# Fitting a nanobody to the phosphocarrier protein HPr

One histidine defines HPr: it carries the phosphoryl group that this small protein relays during bacterial sugar uptake. Our target is HPr from Eubacteriales, and the binder is a nanobody of 119 residues. Every structure here is a prediction, and every statement about binding is inferred from those models without any measurement.

Target sequence: MKQFEFALQNEHGLHARPAGLFIQTCNKFQSAVSLYKADQKYNGKSMLGILKMAASKGDVIRVEVEGTDESDAIAEIKVLIHSNFGE

Starting nanobody: QVKLQESGGGLVQPGESLTLSCAVSVRVSSLDTTGWYRQAPGKQREMVASIDRGGRTYYLDSVKGRFTVSRDNTKNTVKLQMNSLKPEDTAIYYCNALRRSGSDVDEYWGQGTQVTVSS

Predicted structure:
Amino acid sequence: MKQFEFALQNEHGLHARPAGLFIQTCNKFQSAVSLYKADQKYNGKSMLGILKMAASKGDVIRVEVEGTDESDAIAEIKVLIHSNFGE
Amino acid sequence: QVKLQESGGGLVQPGESLTLSCAVSVRVSSLDTTGWYRQAPGKQREMVASIDRGGRTYYLDSVKGRFTVSRDNTKNTVKLQMNSLKPEDTAIYYCNALRRSGSDVDEYWGQGTQVTVSS
């Protein structure tokens, strides 16, 4: 299992575009991807899960990745997040 | 409570176009996210395109530049314009909607429409 935390920088949160890019990135990998906000767990491969998380700019989110390709998955997820989900 | 009905699927030749339409039983502007998923035989359902309340869009890399998602608030429809169709686009296409209700989010699906691109 690999994990890291980040503070969301996107002005309008994880709306359809950043959420879609995140899901597409995660779906390249077999590993399960979980997002945590305020001690609640959300499915990182699901638009429903990401919208239920209701993340806003400044929220601290923890990403957990678990699977046989978890090291490759977390590396690519970090690249996306550091680019502000392409925004 | 929200009903979605797809139409516009069919059989086409490679390079042709189709327009999918999704009739929504509520005002489209009341939905947080609407979009399209597809599922090919033996594959997992994948998000193809989505559009949020502010009009921001997402597209799957393999369809970007060929497909356009849009909504018509007057007709309460969500559309997917599919250009330059390829055999790889063959799938059942599903309309999807997410609606925030207080602190919760509800998800709704259409029944699906078949798109077949002959090889």

Residues are numbered sequentially along each chain, without an antibody numbering scheme. All substitutions are in the nanobody, and each mutant is built on and compared with the template, meaning the best design so far. The first template is the starting nanobody, which has no reliably predicted position on HPr.

1. Thr33Ala, in CDR1, is predicted to destabilize the complex. Alanine strips away a hydroxyl and a methyl group, but neither version docks convincingly, so no lost contact can be blamed.

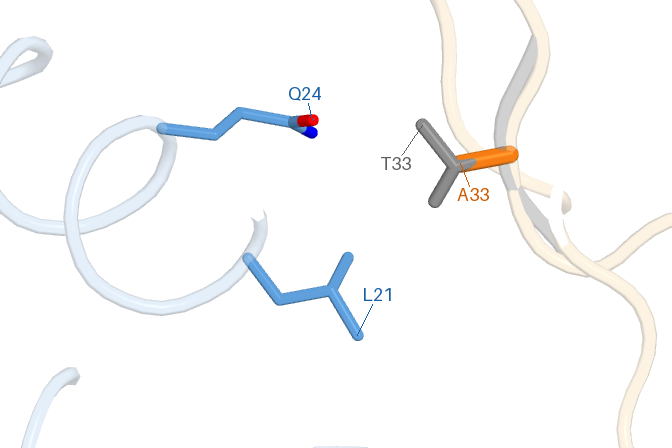
Thr33Ala near HPr's Leu21 and Gln24, with the old binder laid onto the new pose, the old side chain gray, the new one orange and target residues blue. Only one of the repeated predictions is pictured each time, with dashes for its possible hydrogen bonds; some don't hold up in repeat predictions, and the text doesn't count them.

2. With Thr57Trp in CDR2 and Glu107Tyr in CDR3, computed binding goes down. Aromatic rings offer more surface to bury, yet the nanobody still finds no dependable pose, and the two effects cannot be separated.

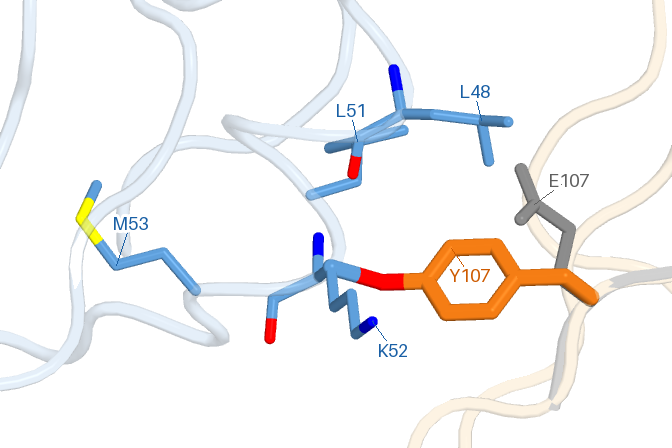
Glu107Tyr with HPr's Leu48, Leu51, Lys52 and Met53, the old binder overlaid on the new pose.

3. Glu107Thr, made alone, also lowers computed binding. A long acidic side chain becomes short and neutral, but with the docking uncertain, the cause is unknown.

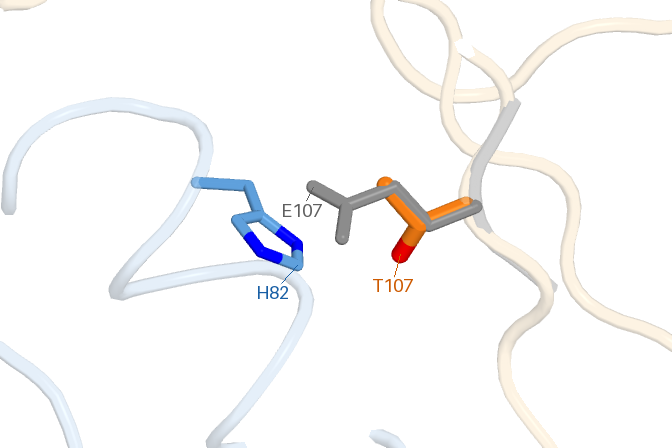
Glu107Thr beside HPr's His82, the old binder overlaid on the new pose.

4. Pairing Tyr58Arg in CDR2 with Leu98Lys in CDR3 is predicted to destabilize the complex. Two largely nonpolar side chains give way to positive charges, which are costly to bury, though the models are too unsettled to show whether that matters here.

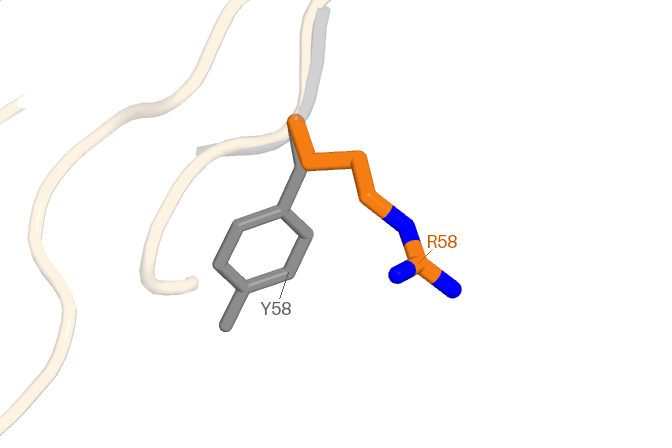
Tyr58Arg, with the old binder overlaid on the new pose and no target residue close enough to draw.

5. At the same two positions, Tyr58Thr and Leu98Trp send computed binding down. One side chain shrinks while the other grows, and still no trustworthy interface appears.

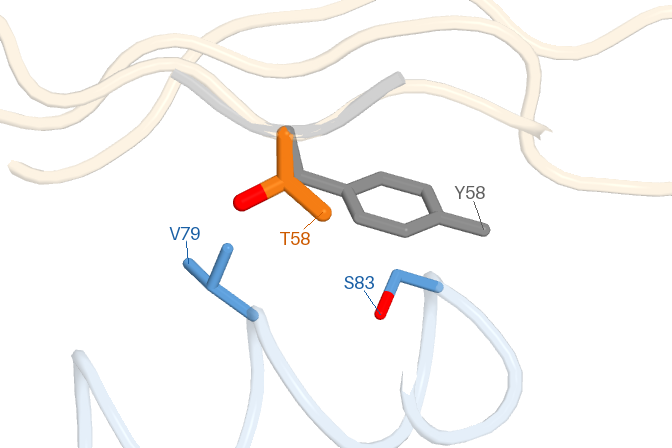
Tyr58Thr near HPr's Val79 and Ser83, the old binder overlaid on the new pose.

6. Ser50Arg, in CDR2, gives a complex predicted to be less stable. Arginine needs far more room than serine and brings a charge, but its partners cannot be identified with any confidence.

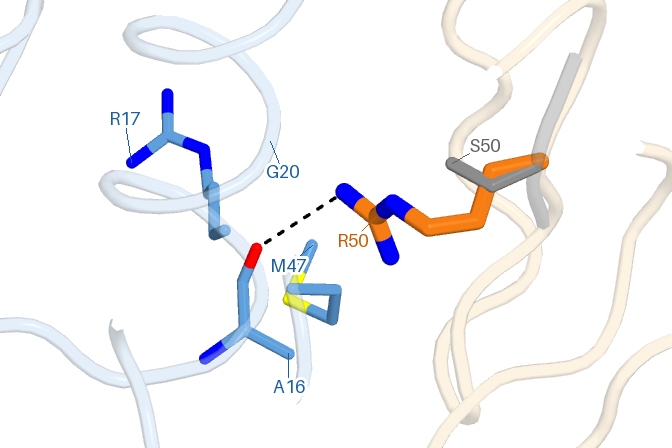
Ser50Arg with HPr's Ala16, Arg17, Gly20 and Met47, the old binder overlaid on the new pose.

7. When CDR2 takes Arg56Lys, computed binding falls. The charge is kept and the guanidinium group is lost, and the unresolved pose leaves the drop unexplained.

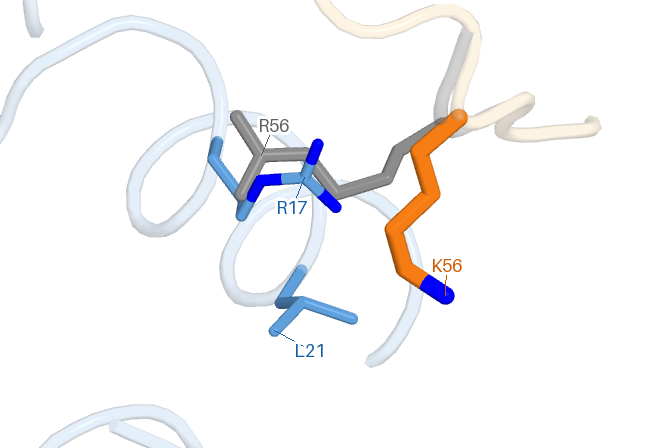
Arg56Lys near HPr's Arg17 and Leu21, the old binder overlaid on the new pose.

8. Arg100Ser, in CDR3, is predicted to destabilize the complex. Serine gives up arginine's reach and charge. As in every comparison so far, neither design docks reliably, so the result is only tentative evidence about this position.

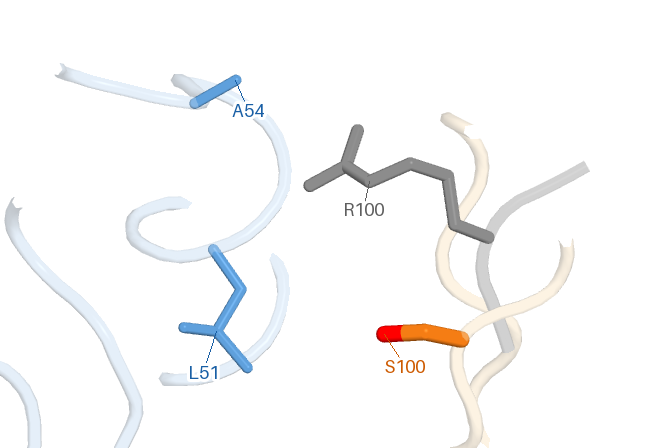
Arg100Ser with HPr's Leu51 and Ala54.

9. Asp52Val and Tyr58Leu together take computed binding down. Both put aliphatic side chains into CDR2 without producing a credible pose. The starting sequence remains the template.

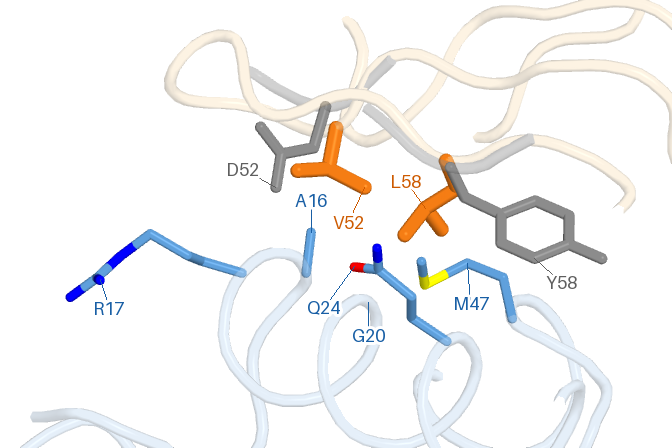
Asp52Val and Tyr58Leu with HPr's Ala16, Arg17, Gly20, Gln24 and Met47, the old binder overlaid on the new pose.

10. Tyr58Trp is predicted to stabilize the complex greatly. Where the tyrosine version had no settled position, the nanobody now docks with confidence. Trp58 lies against Gly20, Leu21 and Gln24 of an HPr helix and hydrogen-bonds to the Gly20 backbone. Glycine has no side chain, so it leaves a shallow hollow on a helix, which the broad indole probably covers better than tyrosine can. The earlier arginine, threonine and leucine also lack such a ring, although each came with a second substitution. This mutant becomes the template.

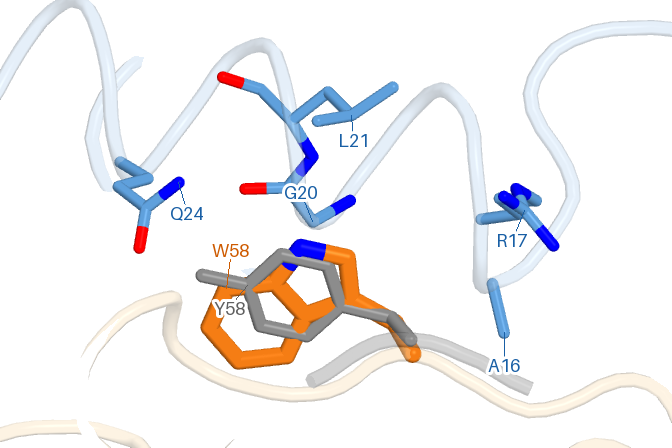
Tyr58Trp with HPr's Ala16, Arg17, Gly20, Leu21 and Gln24.

11. With Asp52Tyr, computed binding drops sharply. In the template, Asp52 rests on HPr's Ala16 and hydrogen-bonds to its backbone, while the mutant no longer has a reliable pose. Ala16 begins a helix, where exposed backbone NH groups welcome a compact carboxylate. Tyrosine probably cannot reproduce that arrangement.

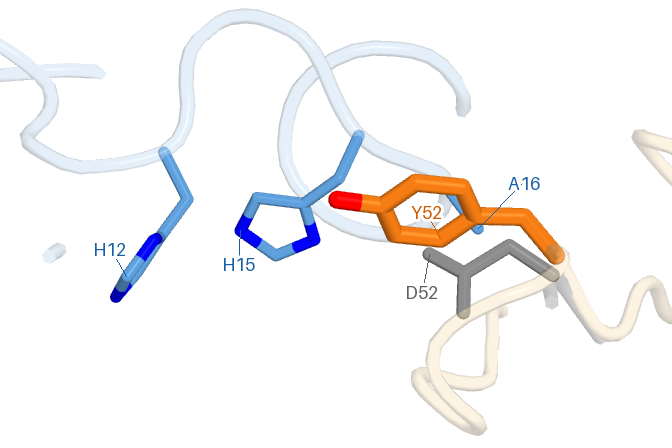
Asp52Tyr with HPr's His12, His15 and Ala16, the mutant overlaid on the template's pose.

12. Thr33Ile combined with Ser50Ile is predicted to destabilize the complex severely. Thr33 only grazed HPr's Met47 and Leu51, and Ser50 grazed its Ala16 and Met47. Ile33 now presses on that methionine, Ile50 just brushes it, and the nanobody's Arg56 gains contact with HPr's Arg17. However, Asp52 loses its bond to HPr's Ala16, and the nanobody's own Met47, a framework residue, comes away from the target's Ile23 and Met47. The added bulk may prop the surfaces apart, though either isoleucine could be responsible.

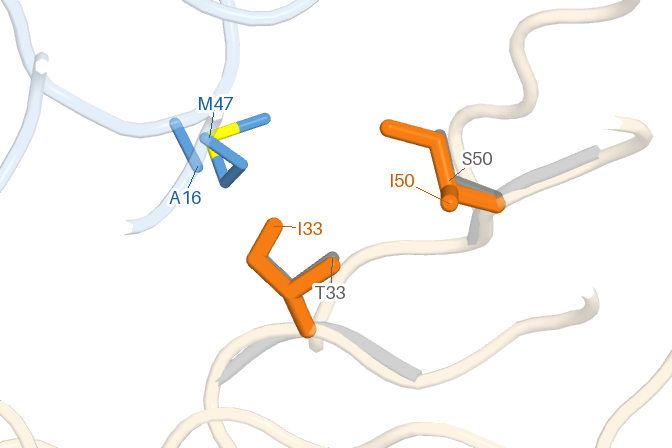
Thr33Ile and Ser50Ile with HPr's Ala16 and Met47, the old binder overlaid on the new pose.

13. Computed binding goes up with Tyr59Ile, in CDR2. Neither side chain keeps up any contact with HPr, so the effect is presumably indirect, perhaps a shift in how the loop sits. The nanobody's Asp32 and Arg100 now pack against HPr's Leu51, while Trp58 loses its hydrogen bond and Glu107 eases away from HPr's Leu48. The tryptophan's value therefore seems to lie more in its packing than in that bond. Ile59 joins Trp58 in the template.

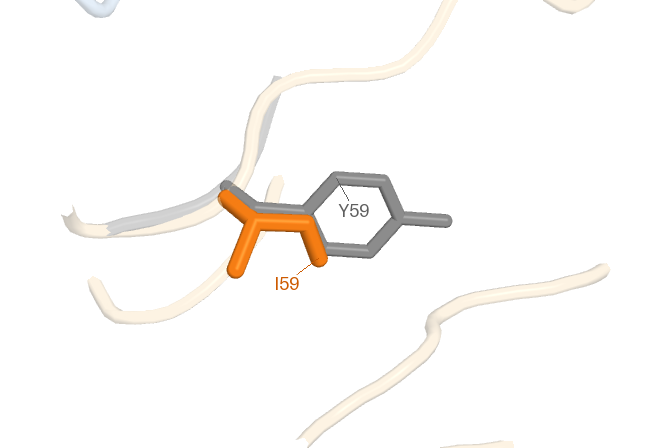
Tyr59Ile, with no target residue close enough to draw.

14. Asp106Ser, in CDR3, leaves computed binding essentially unchanged. Neither residue engages HPr consistently, which fits a position whose charge matters little. The template keeps its aspartate.

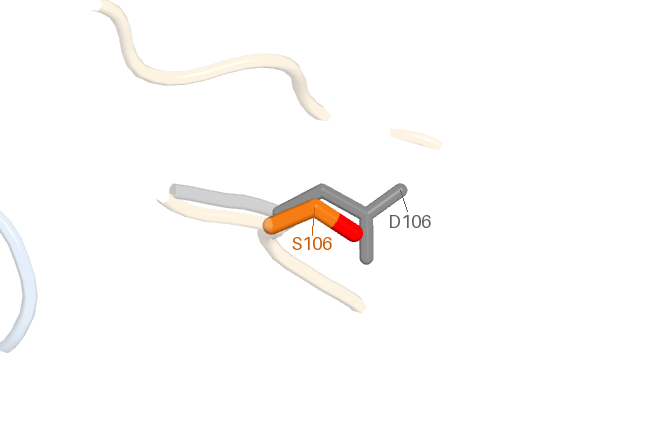
Asp106Ser, with no target residue close enough to draw.

15. One position along, Glu107Ala is predicted to destabilize the complex heavily. The glutamate makes only glancing contact with HPr's Leu48, yet with alanine the confident pose disappears. So light a contact does not explain so large a loss. Glu107 may help shape CDR3 or complement the target's nearby positive charge, and either would fit the earlier threonine and tyrosine mutants.

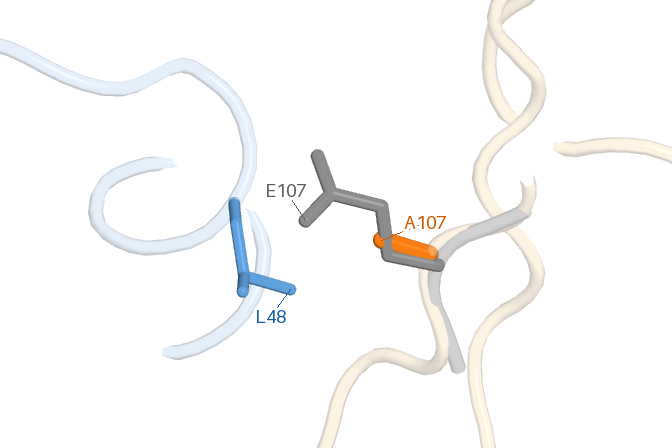
Glu107Ala with HPr's Leu48, the mutant overlaid on the template's pose.

16. Arg56Pro brings computed binding down. Arginine lay against HPr's His12 and His15 and hydrogen-bonded to the latter, whereas proline only skims His15 and Arg17. Glu107 regains its packing on HPr's Leu48, but Asp32 and Arg100 lose theirs on Leu51, and Asp52's bond to Ala16 breaks. Proline's rigid backbone may distort CDR2, so the lost histidine contacts need not be the cause.

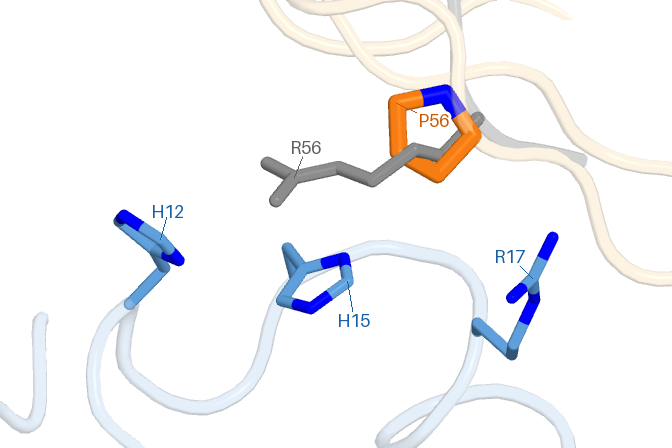
Arg56Pro with HPr's His12, His15 and Arg17.

17. Asp52Ala is predicted to destabilize the complex drastically. The packing and hydrogen bond at HPr's Ala16 give way to an uncertain pose. Since a small replacement fares as badly as bulky tyrosine, crowding alone is an unlikely explanation, and the carboxylate itself appears to matter.

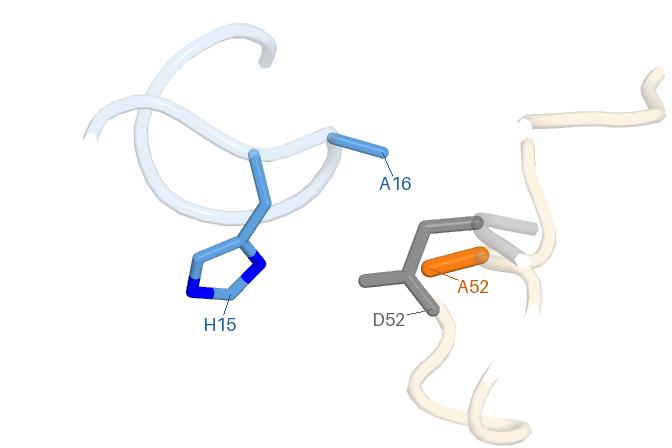
Asp52Ala with HPr's His15 and Ala16.

18. After Arg100Met, computed binding goes down steeply. Arginine both packed on HPr's Leu51 and hydrogen-bonded to its backbone, while methionine hardly reaches it. Trp58 recovers its bond to the target's Gly20, but Asp32 leaves Leu51 and Asp52 loses its bond to Ala16. The position seems to need length together with a hydrogen-bond donor, a combination that neither methionine nor serine offers.

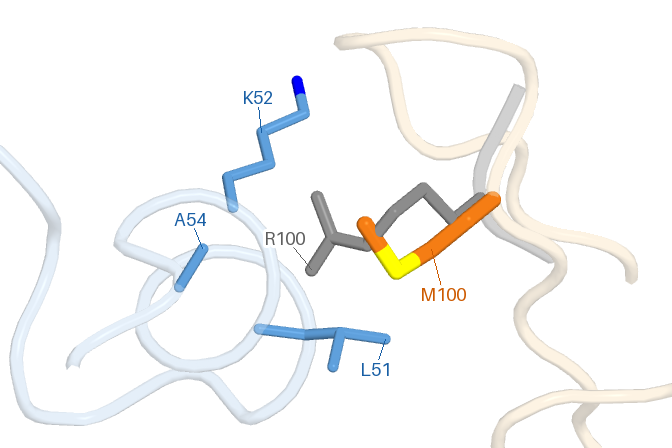
Arg100Met with HPr's Leu51, Lys52 and Ala54.

19. Thr34Ala in CDR1 together with Arg56Gly in CDR2 is predicted to stabilize the complex. Position 34 has no lasting contact with HPr before or after. Gly56 gives up arginine's contacts with the target's His12 and His15 and only brushes Ala16, and Arg100 packs less closely on Leu51. These losses do not explain a gain. Glycine may let CDR2 relax in a way that lysine and proline cannot, or Ala34 may adjust the fold, but neither was tested alone. Both substitutions are kept.

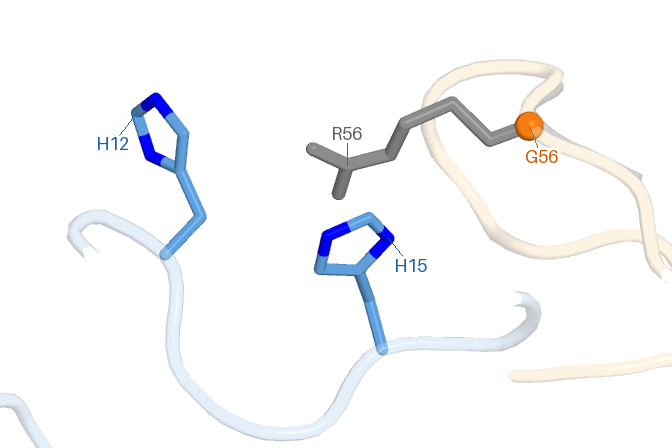
Arg56Gly with HPr's His12 and His15.

The best design overall carries Thr34Ala, Arg56Gly, Tyr58Trp and Tyr59Ile. Its computed binding is far above that of the starting nanobody, and its interface is modelled with confidence.

Final nanobody: QVKLQESGGGLVQPGESLTLSCAVSVRVSSLDTAGWYRQAPGKQREMVASIDRGGGTWILDSVKGRFTVSRDNTKNTVKLQMNSLKPEDTAIYYCNALRRSGSDVDEYWGQGTQVTVSS

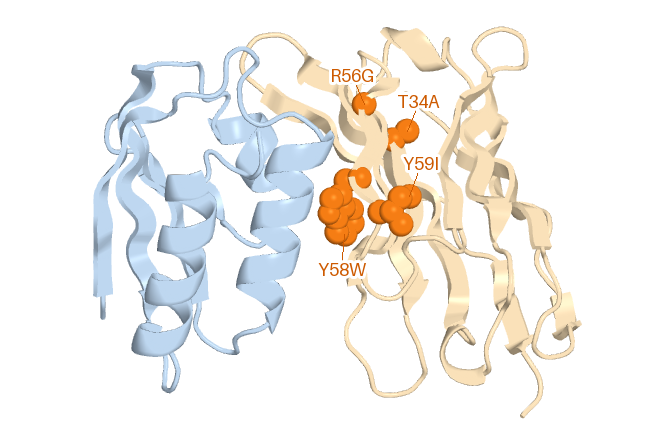
The whole final complex, with HPr pale blue, the nanobody pale orange and the side chains that differ from the start as orange spheres.

What does HPr want from a binder? Along the helix that starts at its Ala16, the predictions favor two CDR2 anchors. One is a compact hydrogen-bond acceptor, Asp52, at the Ala16 backbone. The other is a broad aromatic ring, Trp58, over Gly20, Leu21 and Gln24, with a hydrogen bond to the Gly20 backbone in the final model. The framework extends this grip, although its residues were never varied: the nanobody's Leu60 and Asp61 meet HPr's Gln24, Asp61 through hydrogen bonds, and its Met47 lies on the target's Ile23 and Met47.

On the neighboring helix, the models favor nonpolar cover with a polar anchor. In CDR3, Leu98 packs against HPr's Met47, Leu48 and Leu51, and Val105 against its Leu48, Leu51 and Lys52. Arg100 supplies a long hydrogen-bond donor for the target's Leu51 backbone, and Glu107, resting on its Leu48, is best left as glutamate.

The predictions argue against replacing the nanobody's Asp52, Arg100 or Glu107, enlarging positions 33 and 50 together, or putting proline at 56. They also suggest that a hydrogen bond to HPr's His15 is dispensable, and that a residue away from the contact surface, such as Ile59, can still raise computed binding.